# Replacing residues in a nanobody against a DUF4911 protein

The target is a DUF4911 domain-containing protein from Chryseobacterium, possibly a single domain of it.

Target sequence: MEKQNTGTPLEYSDSKYFVYFEVYPSEISKLKKIIQQIEGENTFMLEQEFGITCKINNQAIPEIVRELSAHNIAVYGVLSSSLLERSKNYSIDHLS

Starting nanobody, numbered sequentially like the target: QVQLVESGGGLVQAGGSLRLSCAASGYHVDVHYPGWFRQAPGKEREGVAAMEQPVQVSLYADSVKGRFTISRDKGKNTVYLQMDSLKPEDTATYYCAADGRPDKQAKNDHWGQGTQVTVSS

This is the structural model for those sequences.
């Protein structure tokens, strides 16, 4: 029952997941500050060439996206491991 | 209570290697999302490496990609960070983080005391 919603928009638990946000390199400093503002200064973040992978609650994703949009920051992608796993059923990338 | 103990730090010349260990104990220890971060004096903390659940994928900050490798023991109570090709800019106190029973208040995140890594040129 709970496993059906794990990592989906219907999960309202306190669990945190690694989520990658892709932006221009020049916007990574602003992205970092927005994530910290919403999820806290101690949020675990891996800074990467085109974005940040951070450990956040699923329900923070839309809030972060809204704040990036309010600052006119182009978002080129948002990816979580749950979404990546589920995407195997969407025929996005088929390797078998 | 979650207890995390980092070890394996030390002084090493540039280009050298160190292996850090993080021993996790306590009934709340959950290593689903183990990670390492570091902090040098006067700098903000910086995430270094993490392991993703449920997929067994290792994630790295670009600054260490290709040089550092995160892994863990089969018993899931020890996490490692293999650090190769060390640079002076890797000098920092290294901390491991693990998900115990998470508190929504970030101030309850658990960290070890850290282990000092010093890389001389």
């Amino acid at each position: 029952m709970e496993k059906q919603n794990t990592g989906t928009p219907l999960e309202y638990s306190d669990s945190k997941y690694f989520v990658y946000f892709e932006v221009y390199p020049s916007e990574i400093s602003k992205l970092k500050k927005i994530i910290q503002q919403i999820e806290g200064e101690n949020t675990f973040m891996l800074e990467q060439e085109f974005g940040i992978t951070c450990k956040i609650n699923n329900q923070a994703i839309p809030e972060i996206v809204r704040e990036l949009s309010a600052h006119n920051i182009a978002v080129y992608g948002v990816l979580s491991s749950s979404l990546l796993e589920r995407s195997k059923n969407y025929s996005i990338d088929h390797l078998s | 209570q979650v207890q995390l103990v980092e070890s394996g730090g030390g002084l090493v010349q540039a280009g050298g290697s160190l292996r850090l260990s993080c021993a996790a104990s306590g009934y709340h220890v959950d290593v689903h999302y183990p990670g390492w971060f570091r902090q040098a004096p006067g700098k903000e903390r910086e995430g270094v490496a993490a392991m993703e659940q449920p997929v067994q994928v290792s994630l790295y900050a670009d600054s260490v990609k290709g040089r550092f490798t995160i892994s863990r023991d089969k018993g899931k109570n020890t996490v490692y960070l293999q650090m190769d090709s060390l640079k002076p800019e890797d000098t920092a106190t290294y901390y491991c983080a693990a998900d115990g029973r998470p508190d929504k208040q970030a101030k309850n995140d658990h960290w070890g005391q850290g282990t000092q890594v010093t890389v001389s040129s």

Every structure and binding outcome here is a computed prediction, untested by experiment.

## Round 1: E52I

The nanobody's Glu52, in CDR2, lies against target Phe18 and Ser81 and hydrogen-bonds to the serine. E52I is predicted to impair binding severely, so the starting sequence remains the working design. The variant cannot be placed reliably. Isoleucine cannot make that hydrogen bond, which may matter in this starting context.

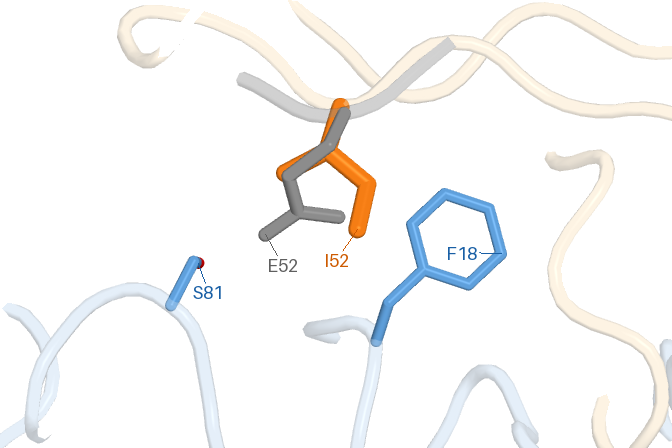
E52I overlaid on the earlier pose near Phe18 and Ser81, with the old side chain gray, the new one orange and target residues blue. These views use one predicted model apiece and draw its polar contacts as dashes; the description keeps to bonds found in a majority of the models.

## Round 2: Y33D+L59N

Tyr33 in CDR1 rests on target Phe18 and Lys55, while Leu59 in CDR2 grazes target Phe18, Leu46 and Thr53. With Y33D+L59N the modelled interaction gets much weaker, and the pair is dropped. No dependable pose emerges. Both replacements trade a large side chain for a smaller polar one, and this round cannot separate their effects.

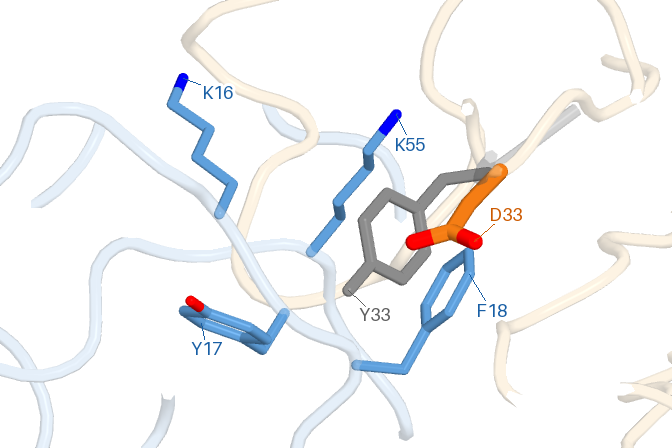
Y33D overlaid on the earlier pose, beside target Lys16, Tyr17, Phe18 and Lys55.

## Round 3: Y33D

Y33D alone replaces the ring that touches target Phe18 and Lys55. It is computed to be favorable and enters the working design.

Asp33 keeps the Phe18 contact and forms a salt bridge with Lys55, although the nanobody's Glu52 stops packing against target Ser81. A negative charge beside the lysine probably explains the gain. The result also points to L59N as the liability in round 2.

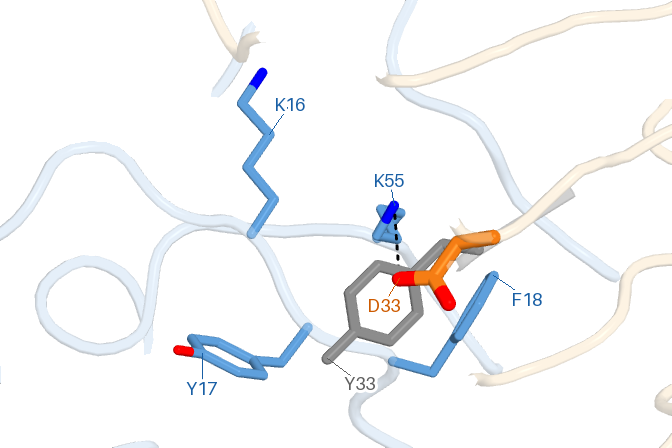
Y33D with target Lys16, Tyr17, Phe18 and Lys55.

## Round 4: D33E+E52I

D33E lengthens the acid that touches target Phe18 and pairs with Lys55, and E52I removes the glutamate that meets Phe18 and hydrogen-bonds to Ser81. The combination is computed to be strongly unfavorable and is discarded. Its pose is too uncertain to read. E52I already fared badly in round 1, so the longer acid cannot be singled out.

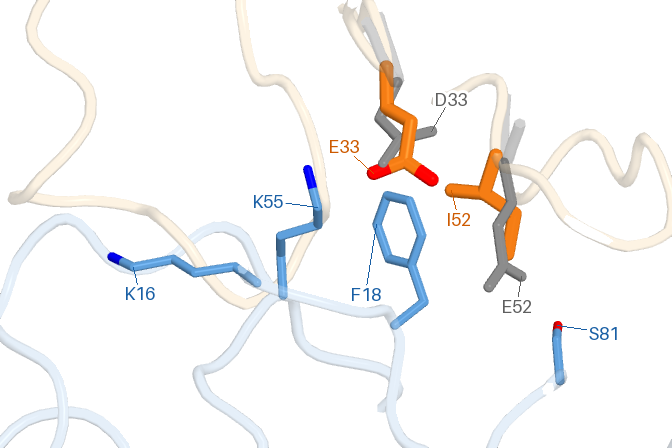
D33E+E52I overlaid on the earlier pose, near target Lys16, Phe18, Lys55 and Ser81.

## Round 5: L59V

In the working design, Leu59 leans on target Phe18. Shortening it with L59V is predicted to impair binding greatly, and leucine stays. No reliable pose is found. Valine is still hydrophobic, so, taken with the asparagine variant, this suggests that leucine's length and shape matter.

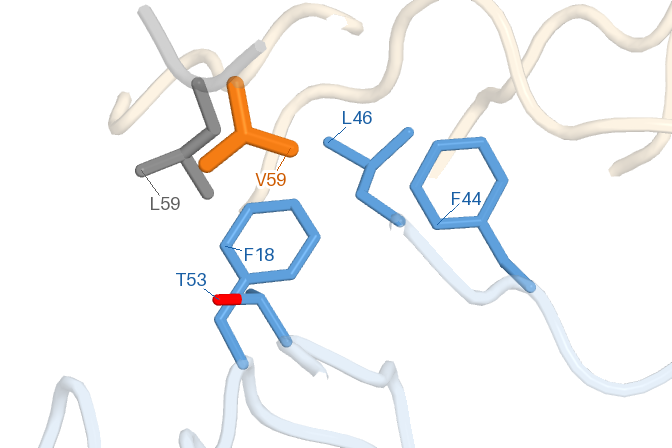
L59V among target Phe18, Phe44, Leu46 and Thr53.

## Round 6: P102L

Pro102 in CDR3 only brushes target Ser15 and Lys16. The modelled interaction gets far weaker with P102L, which is not kept. The complex is poorly defined, and such faint contacts do not explain the loss. Proline restricts the backbone, so it may hold the loop in a useful shape.

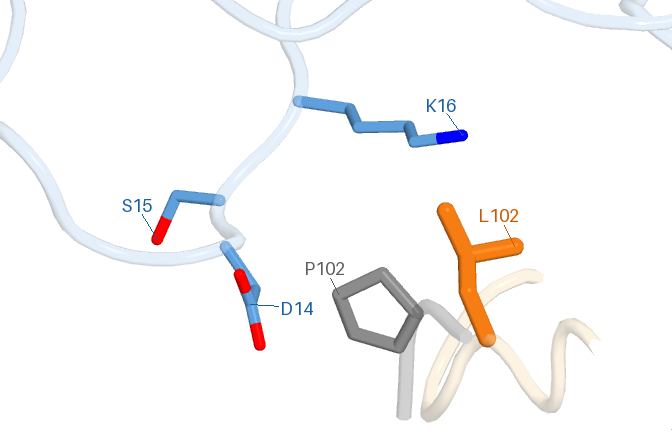
P102L near target Asp14, Ser15 and Lys16.

## Round 7: P54S+N108F

Neither Pro54 in CDR2 nor Asn108 in CDR3 makes a lasting contact with the target. P54S+N108F is predicted to improve binding, and both replacements join Asp33 in the working design.

Phe108 settles against target Phe44 and Lys55, while Ser54 still has no stable partner. The nanobody's Phe37 also gains contact with Phe44, and its Val55 with target Ser81. An aromatic ring suits a neighboring phenylalanine and the hydrocarbon stem of a lysine, but Ser54 could help by relaxing CDR2, so neither can claim the gain alone.

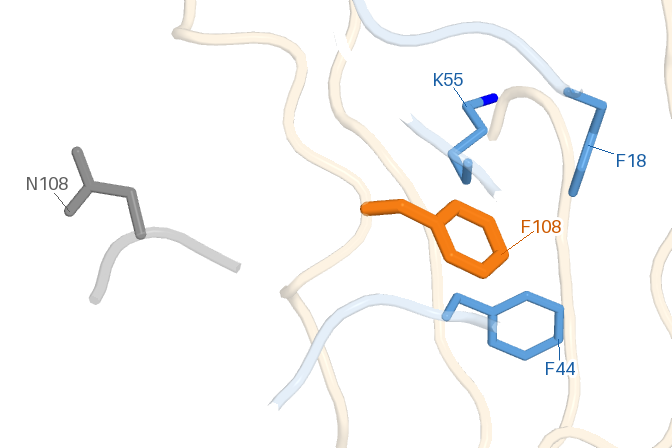
N108F with target Phe18, Phe44 and Lys55, the old nanobody overlaid on the new pose.

## Round 8: E52I+S58A

Glu52 still touches target Phe18 and hydrogen-bonds to Ser81, whereas Ser58 in CDR2 has no regular partner. Predicted binding is essentially unchanged by E52I+S58A, so the working design stands.

Ile52 packs against Phe18 and Ser81, and Ala58 stays uninvolved. The nanobody's Ser54 reaches target Glu85, its Val55 moves from Ser81 to Leu84, and its Leu59 from Phe18 to Thr53. Its Asp62 loses a hydrogen bond to the backbone of target Glu49. These gains and losses may roughly cancel.

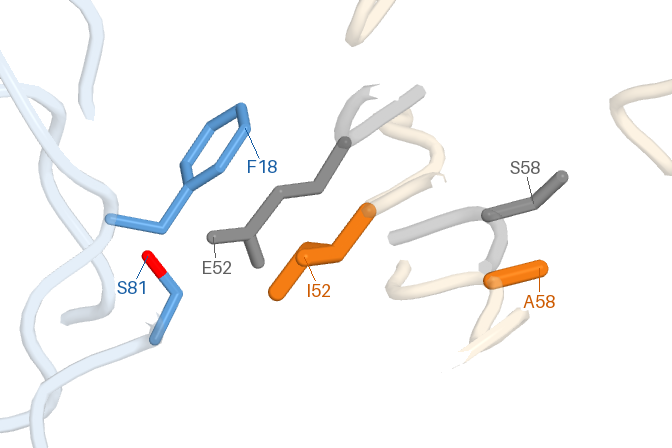
E52I+S58A with target Phe18 and Ser81.

## Round 9: D33S+F108Y

D33S removes the charge that sits by target Phe18 and pairs with Lys55, and F108Y adds a hydroxyl to the ring on Phe44 and Lys55. Together they are computed to be highly unfavorable, and neither is retained.

Ser33 still touches Phe18 but has no salt bridge, and Tyr108 keeps both ring contacts. Nearby, the nanobody's Glu52 packs against target Ser81 and its Val55 shifts to Leu84. The missing charge is a plausible cause, though a poorly accommodated hydroxyl cannot be excluded.

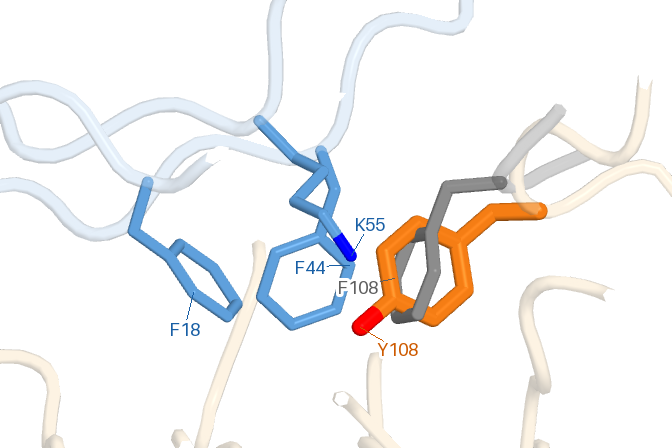
F108Y with target Phe18, Phe44 and Lys55.

## Round 10: E52L+A106E

This round changes Glu52, the partner of target Phe18 and Ser81, and Ala106 in CDR3, which skims target Lys16. E52L+A106E leaves the modelled interaction about as strong as before and is not adopted.

Leu52 touches only Phe18, and Glu106 finds no consistent partner. The salt bridge from Asp33 to target Lys55 disappears, as do the contacts of Val55 with target Ser81 and Leu59 with target Phe18. The contacts do not explain why these losses cost so little.

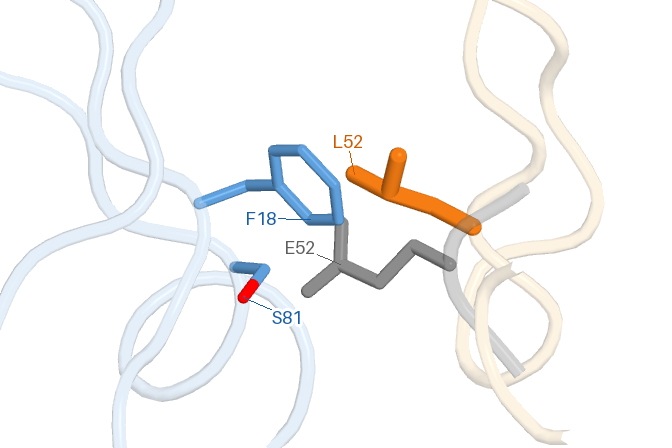
E52L with target Phe18 and Ser81.

## Round 11: E52I

E52I is now tried alone in the working design, again removing the glutamate beside target Phe18 and Ser81. It is computed to be roughly neutral, and Glu52 stays.

Ile52 retains Phe18, and the same three neighboring contacts vanish as in round 10. In exchange, the nanobody's Val55, Leu59 and Lys107 meet target Leu84, Thr53 and Asp14, respectively. A replacement that was very costly in round 1 is now tolerated, perhaps because the intervening changes make the interface less dependent on the Ser81 hydrogen bond.

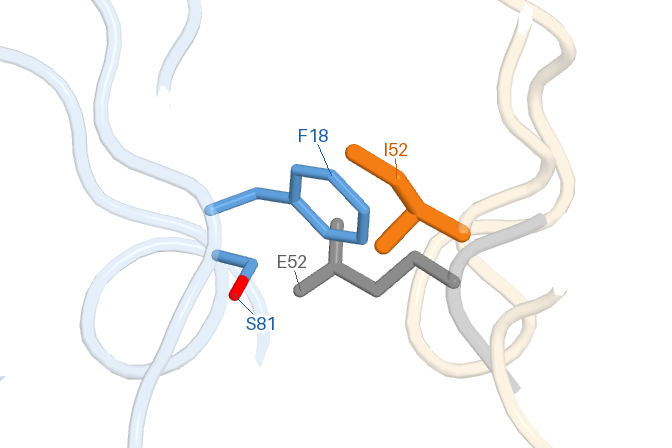
E52I with target Phe18 and Ser81.

## Round 12: A50Q

Ala50 in CDR2 nestles against target Phe18 and Phe44. A50Q is predicted to impair binding sharply and is set aside. The variant has no trustworthy pose. Glutamine is probably too large and too polar for a spot bounded by two aromatic rings.

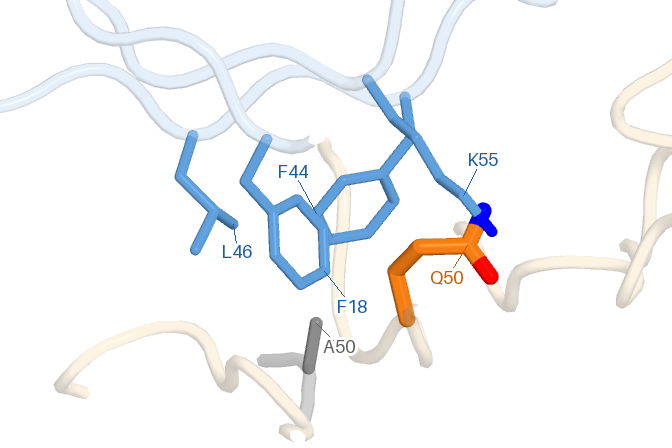
A50Q among target Phe18, Phe44, Leu46 and Lys55.

## Round 13: A106D

Ala106 has only its glancing contact with target Lys16. With A106D the modelled interaction gets stronger, and the replacement is carried into the working design.

Asp106 makes no persistent target contact, so the contacts leave the gain unexplained. Loop shape or longer-range electrostatics might contribute. Glutamate here brought no net gain, although it was tested only alongside E52L.

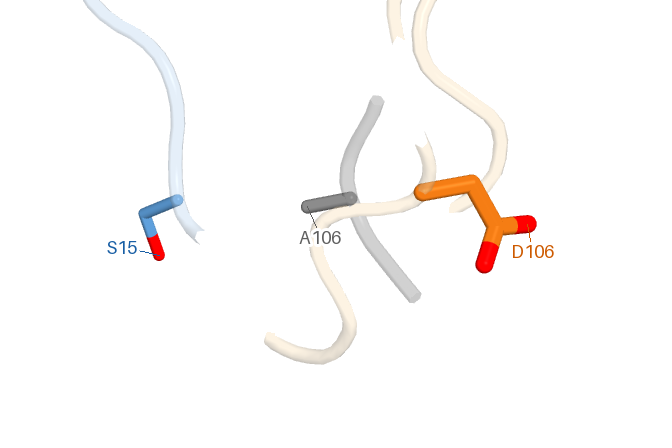
A106D near target Ser15.

## Round 14: G35D

Gly35 in CDR1 is just within reach of target Phe44. G35D is computed to be unfavorable, and glycine is kept.

Asp35 presses on Phe44 and forms a salt bridge with target Lys55, but the pose shifts. The nanobody's Asp33 loses Phe18 and its own salt bridge, and Arg45 loses a hydrogen bond to target Asn42. New backbone hydrogen bonds link Asp33 and Met51 to Lys55, and Glu52 meets target Tyr17. The added side chain seems to crowd the interface and compete for a lysine that was already paired.

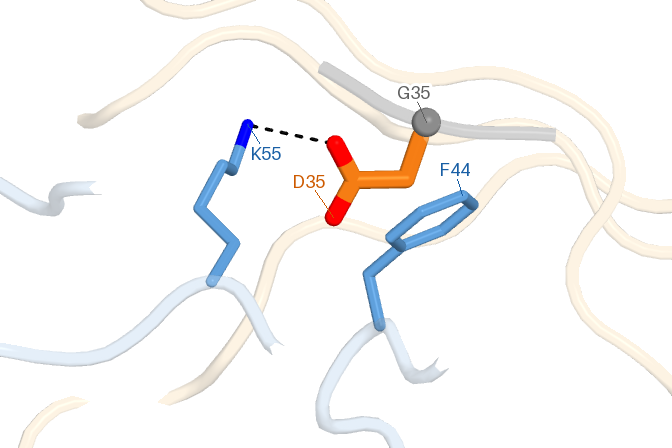
G35D with target Phe44 and Lys55, the old nanobody overlaid on the new pose.

## Round 15: F108D

Phe108 lies on target Phe44 and Lys55. F108D makes little difference to predicted binding, and the working design keeps phenylalanine.

Asp108 has no stable target contact. The hydrogen bond from the nanobody's Arg45 to target Asn42 also lapses, as does the packing of its Asp62 against target Glu49. The ring thus appears dispensable in this background, a further reason not to credit it alone for round 7.

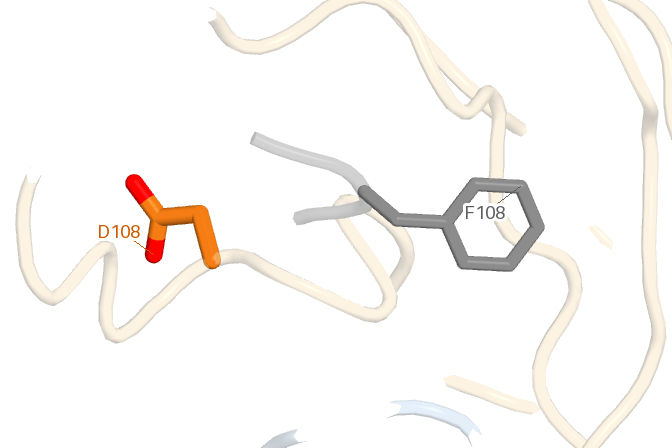
F108D, with the old nanobody overlaid on the new pose and no target residue close enough to draw.

## Round 16: D99G+D109A

In CDR3, Asp99 forms a salt bridge with target Lys55, while Asp109 has no steady partner. The modelled interaction gets weaker under D99G+D109A, so both aspartates remain.

Neither Gly99 nor Ala109 holds a target contact. The lost salt bridge is the likeliest cause, but a more flexible loop or the removal of Asp109 could contribute.

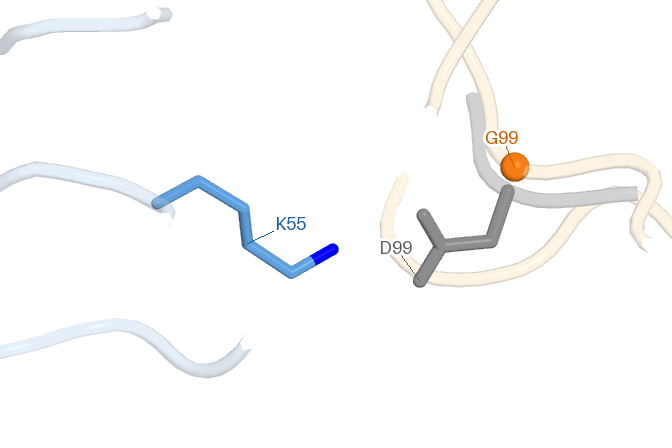
D99G with target Lys55.

## Round 17: V57I

Val57 in CDR2 makes no sustained contact with the target. V57I is computed to be about neutral and is not taken up. Ile57 is likewise unengaged, so its extra carbon probably has nothing to pack against. The hydrogen bond from the nanobody's Arg45 to target Asn42 drops out at no evident cost.

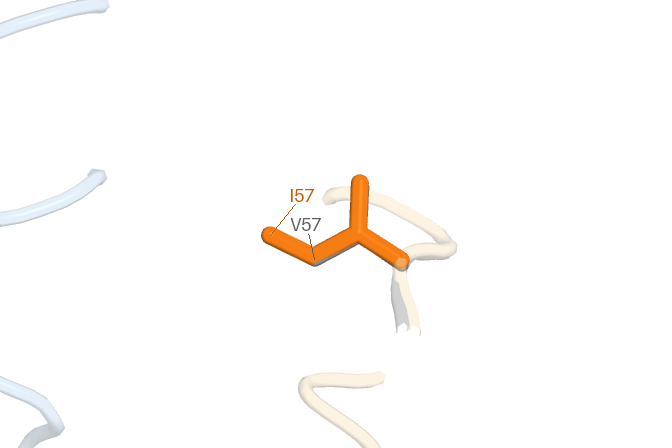
V57I, with no target residue close enough to draw.

## The resulting design

The best design overall carries Y33D+P54S+A106D+N108F. It is predicted to bind far better than the starting nanobody, with a confidently modelled interface.

Final sequence: QVQLVESGGGLVQAGGSLRLSCAASGYHVDVHDPGWFRQAPGKEREGVAAMEQSVQVSLYADSVKGRFTISRDKGKNTVYLQMDSLKPEDTATYYCAADGRPDKQDKFDHWGQGTQVTVSS

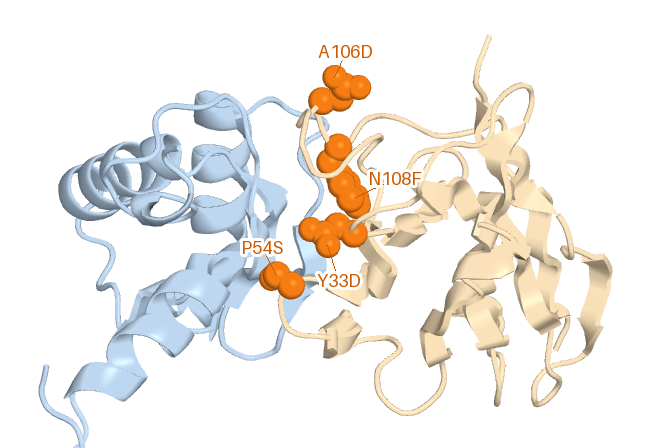
The final complex, with the target pale blue, the nanobody pale orange and the side chains that differ from the start as orange spheres.

## What the predictions favor

The modelled interface centers on target Phe18, Phe44 and Lys55. Around the two rings, the predictions favor a close, largely nonpolar fit from the nanobody's Phe37, small Ala50 and Leu59, with Gly35 leaving room. Beside Lys55 they favor aspartates at nanobody positions 33 and 99, although the Asp33 salt bridge lapses in some variants without penalty.

The nanobody's framework supplies further contacts that were never varied directly. Gly47, Tyr60 and Asp62 make backbone hydrogen bonds with target Met45, Gln48 and Glu47, respectively, Glu44 pairs with target Lys32, and Arg45 meets target Asn42.

In the loops, the predictions favor keeping Pro102, Asp106 and the Ser54 and Phe108 pair, although position 108 also accepts aspartate. Position 52 tolerates a hydrophobic side chain in the improved background, with no advantage over glutamate. The changes to avoid are a large polar residue at 50, a shorter one at 59, leucine at 102, an extra acid at 35, and combinations that strip the charge from 33 or 99.